Interviewer: The target is a HigA family addiction module antidote protein from Pseudomonadota: MLMRAVHPGAVLKDELDELGITPTEFARQIDVPPNRISQIIAGKRAVTGDTALRFGHWFGTDPQFWLNLQSAYEIRVATKKAGHEIARLPVRAGAA

The starting nanobody is: QVQLQESGGGLVQAGGSLRLSCAASGSISSFDRTGWYRQAPGKEREFVAAIFSNGILLYADSVKGRFTISRDNAKNTVYLQMNSLKPEDTAVYYCAVAIFSVGITRYWGQGTQVTVSS

Where do they meet?

Designer: On a mostly helical patch. The binder's Arg33, Arg45 and Arg106 form salt bridges at the target's acidic pair, Glu15 and Glu18. Binder Phe52 in CDR2 touches target Phe59, while Phe100 in CDR3 lies against target Glu15, Phe59, Thr61 and Phe65. Numbering is sequential along each chain, not an antibody scheme. All structures and outcomes here are computed predictions, unverified by measurement.

Interviewer: Would F52L/F100A make the complex more or less stable?

Designer: Less stable, by prediction. Both binder rings touching target Phe59 disappear, probably costing hydrophobic packing, though the model finds no reliable pose.

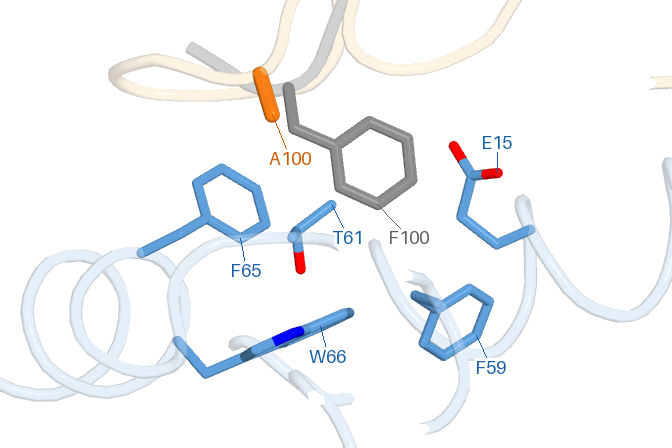
F100A, old side chain gray and new orange, with target Phe59, Thr61 and Phe65 in blue. In every panel, a dashed line is a polar contact in that particular model; the discussion ignores those that don't recur across predictions.

Interviewer: How does F52I/F100L compare in affinity with the incumbent, still the starting design?

Designer: It is predicted to fall short. Its placement is uncertain, but hydrophobicity alone seems insufficient to replace the two broad rings.

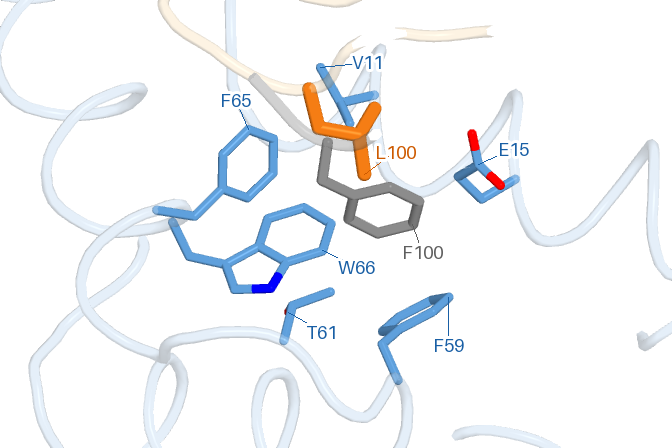
F100L beside target Phe59, Phe65 and Trp66.

Interviewer: Is I56K/S101G worse at binding?

Designer: No, it is predicted to be far better and becomes the incumbent. Binder Ile56 only grazes target His57 and Trp58, whereas lysine lies along Trp58 and hydrogen bonds to its backbone, which isoleucine's side chain cannot do. Binder position 101 skims target Phe65 either way. Elsewhere, binder Tyr37 gains a hydrogen bond to target Glu18. Lysine plausibly explains the gain, but neither swap is isolated.

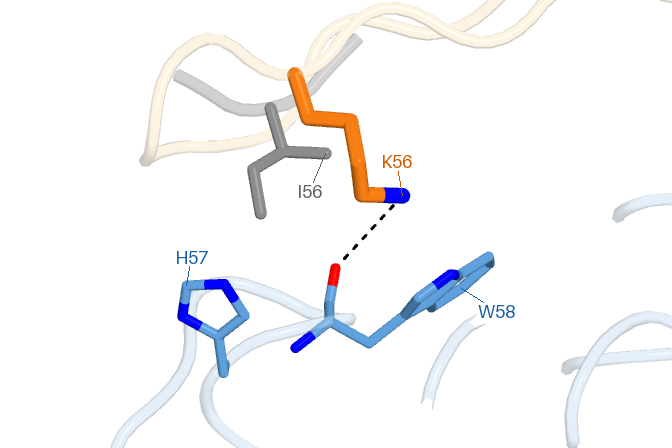
I56K beside target His57 and Trp58.

Interviewer: Would G103L/R106G raise or lower stability?

Designer: Lower it greatly, in the model, leaving no dependable pose. Glycine cannot keep binder Arg106's salt bridge to target Glu15, and leucine adds bulk where binder Gly103 just brushes target Phe65.

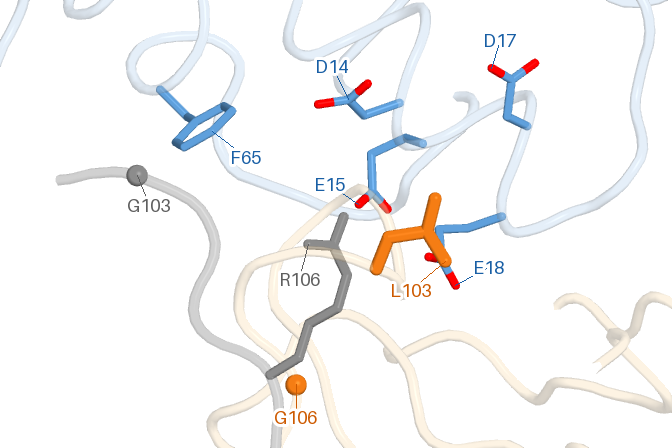
G103L/R106G laid onto the earlier pose, with target Glu15, Glu18 and Phe65.

Interviewer: How does F100S/R106D compare?

Designer: Its predicted affinity falls far short. The pose is unresolved, but serine gives up the binder's ring, and aspartate probably repels target Glu15, which arginine attracts.

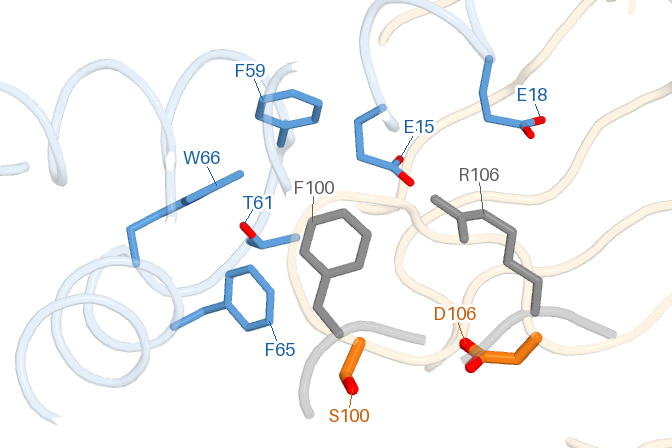
F100S/R106D laid onto the earlier pose, with target Glu15, Phe59 and Phe65.

Interviewer: Is R33E/F100I worse than the incumbent?

Designer: Yes, far worse by prediction, with no trustworthy placement. An acid replaces a binder arginine paired with target Glu15, while binder position 100 shrinks. Repulsion and poorer packing may both contribute.

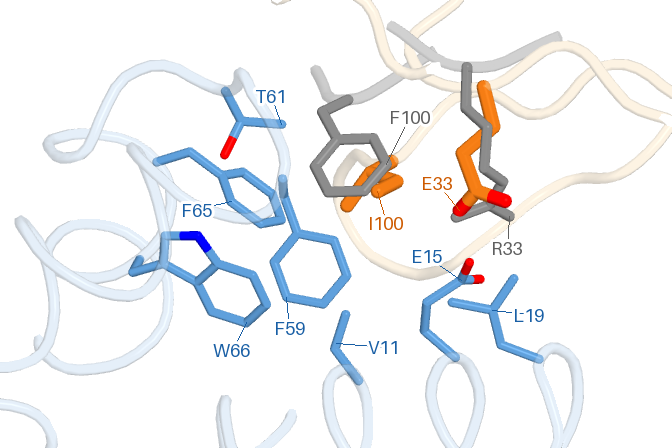
R33E/F100I beside target Glu15, Leu19, Phe59 and Phe65.

Interviewer: With F100R/R106L, is the complex more or less stable?

Designer: Much less stable, as modelled. No clear pose emerges, but the chemistry looks mismatched: charge goes toward the target's aromatic patch, and a hydrocarbon toward its Glu15.

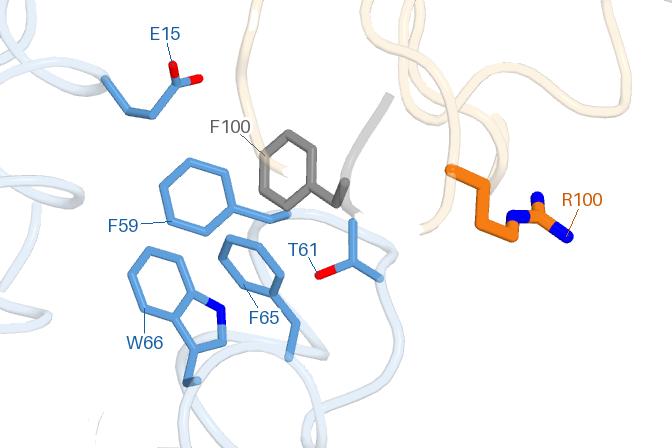
F100R laid onto the earlier pose, with target Phe59, Phe65 and Trp66.

Interviewer: How does D32N/I104V compare in affinity?

Designer: It is predicted to outperform the incumbent, so both swaps stay. Binder Asn32 touches target Thr61 as aspartate does. Binder Val104 keeps isoleucine's contacts with target Glu15 and Phe65 but loses Val11. Shedding negative charge near an acidic site might help, but the contacts don't explain the gain.

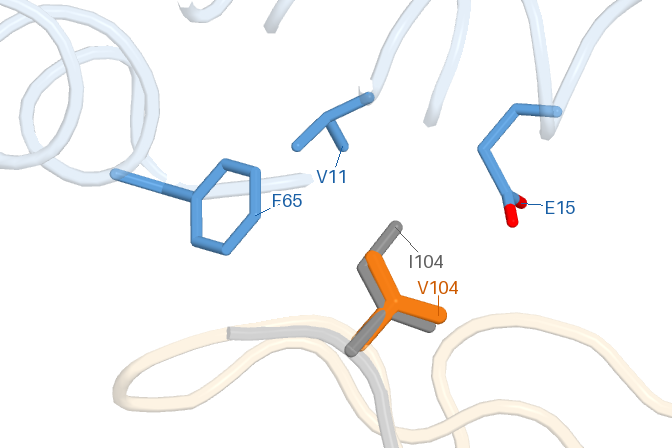
I104V beside target Val11, Glu15 and Phe65.

Interviewer: Does S53P/F100A bind less well?

Designer: Yes, the prediction is worse. The incumbent's Phe100 spans target Glu15, Phe59, Thr61, Phe65 and Trp66, whereas alanine reaches only Phe65. Binder Pro53 rests against target Gly60 but loses serine's hydrogen bond to that backbone. Either loss could matter.

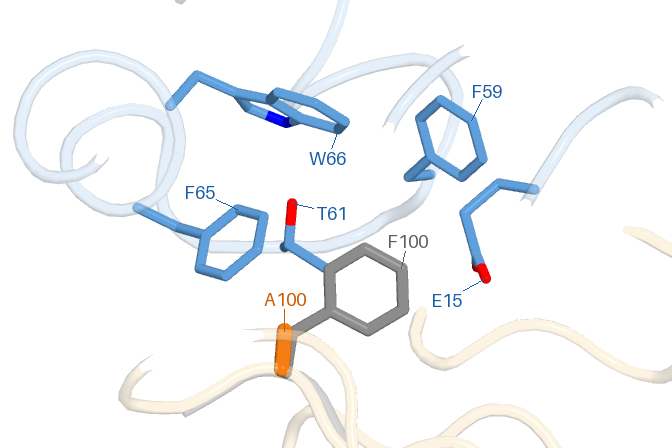
F100A beside target Phe59, Phe65 and Trp66.

Interviewer: What would F100K/G101I do to stability?

Designer: The model expects a large drop. Binder Lys100 makes no lasting contact, while Ile101, replacing a peripheral glycine, takes over the target residues that phenylalanine covers. This suggests a rearranged loop, and touching the same residues need not mean fitting them equally well.

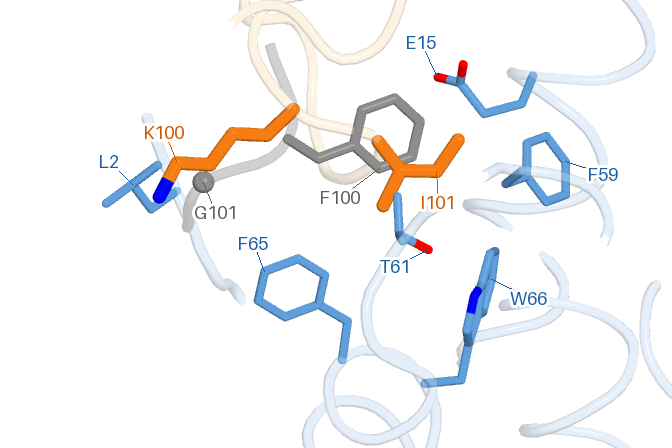
F100K/G101I, with the old binder laid onto the new pose, beside target Phe59, Phe65 and Trp66.

Interviewer: Where does R33Y/V102A stand on affinity?

Designer: By prediction it closely matches the incumbent, which stays. Binder Tyr33 trades arginine's salt bridge with target Glu15 for a hydrogen bond and still touches Leu19, so a neutral donor seems acceptable. Binder position 102 remains marginal, and Tyr37 loses its contacts with target Glu18.

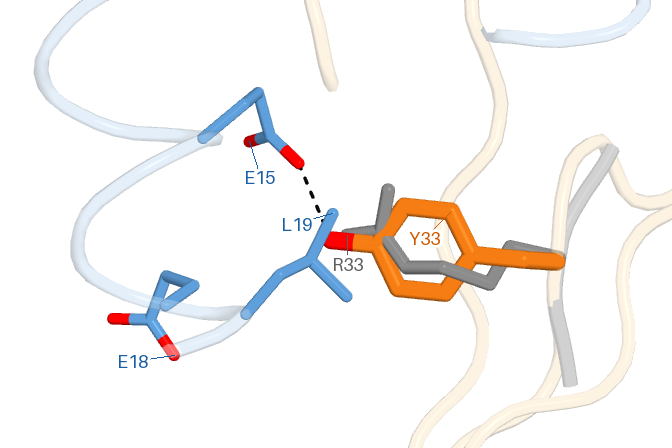
R33Y beside target Glu15, Glu18 and Leu19.

Interviewer: Is V102D/G103D a worse binder?

Designer: No, it is predicted to be comparable, and is not kept. Both original residues only skim target Phe65. Now binder Asp102 touches target Leu2, and binder Asp103 forms a salt bridge with target Arg4. The cost of stripping water from the acids may offset these contacts.

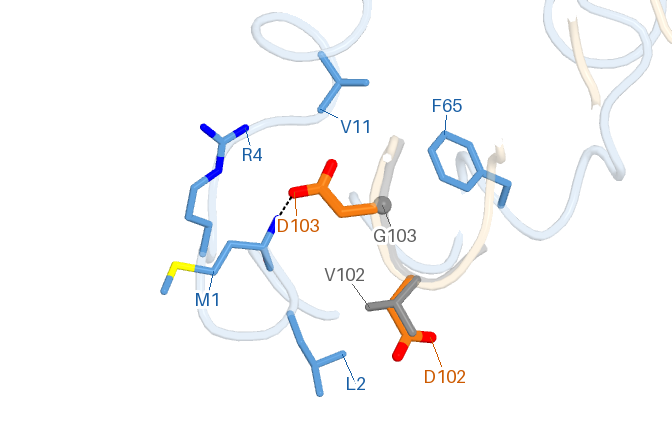
V102D/G103D beside target Leu2, Arg4 and Phe65.

Interviewer: Would S53V/F100M make the complex more or less stable?

Designer: About equally stable in the model, so the incumbent holds. Binder Met100 loses target Glu15 but retains Phe59, Thr61, Phe65 and Trp66, suggesting a long, flexible hydrophobe can substitute for the ring. Binder Val53 touches target Gly60 without serine's hydrogen bond.

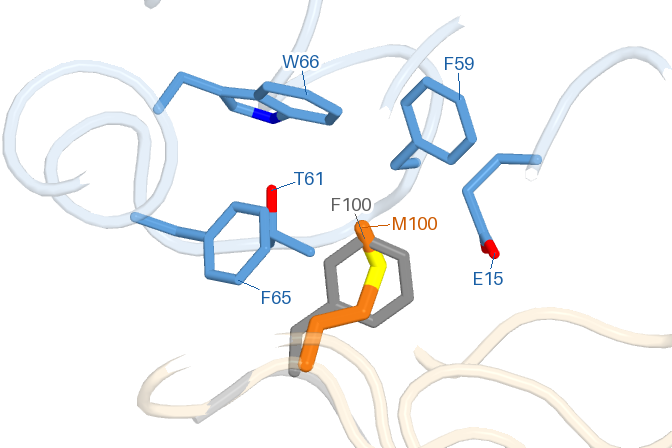
F100M beside target Phe59, Phe65 and Trp66.

Interviewer: How does K56R/G101S compare?

Designer: Predicted affinity is about level, and neither swap carries forward. Arginine repeats lysine's packing and backbone hydrogen bond at target Trp58, while serine, like glycine, hardly reaches target Phe65. That supports a long donor at binder position 56 as the source of the earlier gain.

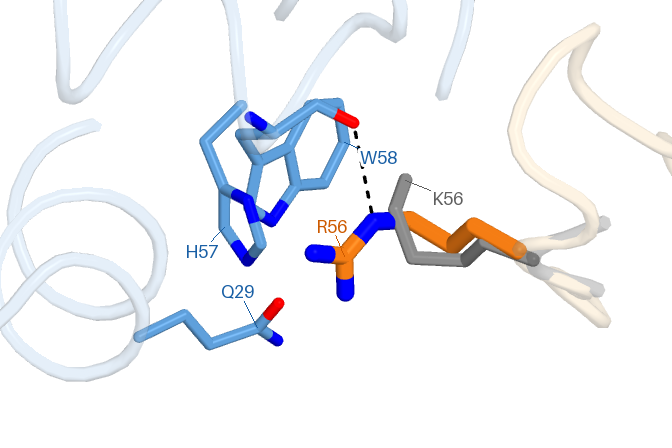
K56R beside target Gln29, His57 and Trp58.

Interviewer: Is R33K/G101Y worse at binding?

Designer: Yes, far worse, as computed. Binder Lys33 bridges both target Glu15 and Glu18 but loses arginine's contact with Leu19. The binder's Phe52 and Leu58 also lose target Leu19 and Ile21, respectively, and its Tyr101 adds bulk while still only grazing target Phe65. Lost packing may outweigh the extra salt bridges.

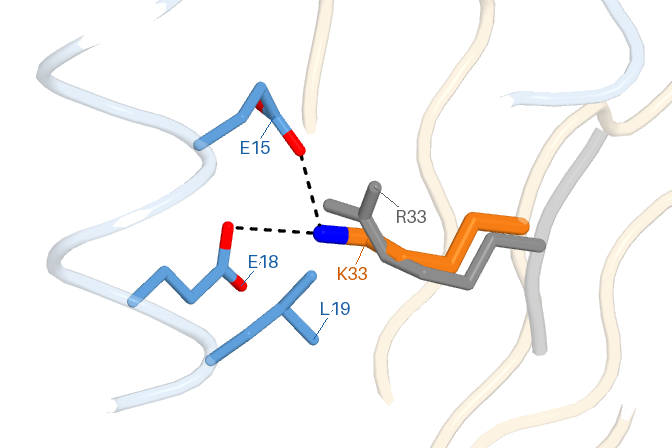
R33K beside target Glu15, Glu18 and Leu19.

Interviewer: Would G103T/R106K give a more or less stable complex?

Designer: More stable by prediction, making this design the incumbent. Binder Arg106 pairs only with target Glu15, whereas lysine also reaches Glu18, as binder Arg33 now does. Binder Thr103, like glycine, scarcely meets target Phe65. Fuller pairing of the acids probably helps, though threonine may contribute.

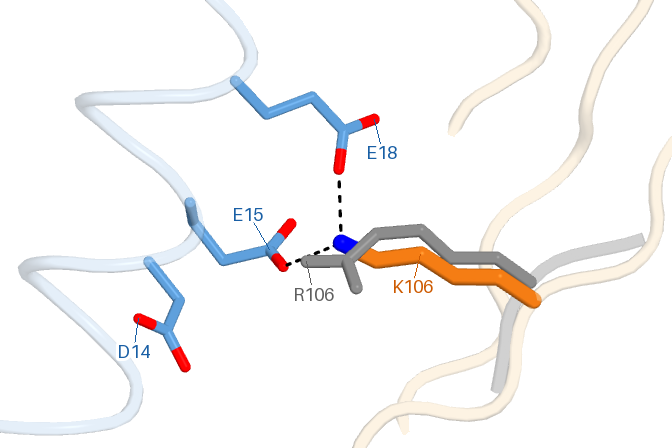
R106K beside target Asp14, Glu15 and Glu18.

Interviewer: How does F52L/F100L compare with that incumbent?

Designer: It falls far short in predicted affinity. Binder Leu52 keeps target Trp58 and Phe59 but loses Leu19, and binder Leu100 retains only target Thr61 and Phe65. The binder's Lys56 also loses its hydrogen bond. Leucines seem too short to cover this surface.

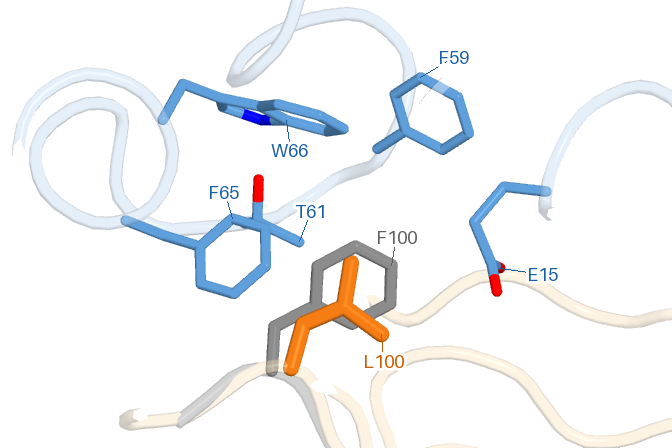
F100L beside target Phe59, Thr61, Phe65 and Trp66.

Interviewer: Which design is best overall?

Designer: D32N/I56K/S101G/G103T/I104V/R106K, with a confidently modelled interface and far better predicted binding than the start: QVQLQESGGGLVQAGGSLRLSCAASGSISSFNRTGWYRQAPGKEREFVAAIFSNGKLLYADSVKGRFTISRDNAKNTVYLQMNSLKPEDTAVYYCAVAIFGVTVTKYWGQGTQVTVSS

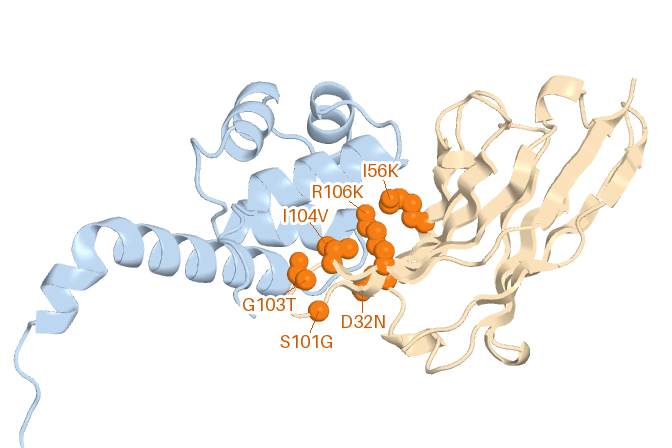
The final complex, target pale blue and binder pale orange, with changed side chains as orange spheres.

Interviewer: What does this target want from a binder?

Designer: The predictions favor broad hydrophobic side chains over the target's aromatic patch: phenylalanine at binder positions 52 and 100, with methionine apparently tolerated at 100. They favor lysine or arginine at binder position 56, reaching the backbone of target Trp58. For target Glu15 and Glu18, they favor a positive charge at binder position 106, lysine in the best design, and a donor at 33 that also covers target Leu19, such as arginine or tyrosine.

Because the swaps come in pairs, these preferences are inferences. The predictions disfavor shrinking both rings, putting small or charged residues at binder position 100, removing the positive charge at 106, or facing the target's acidic pair with more acid.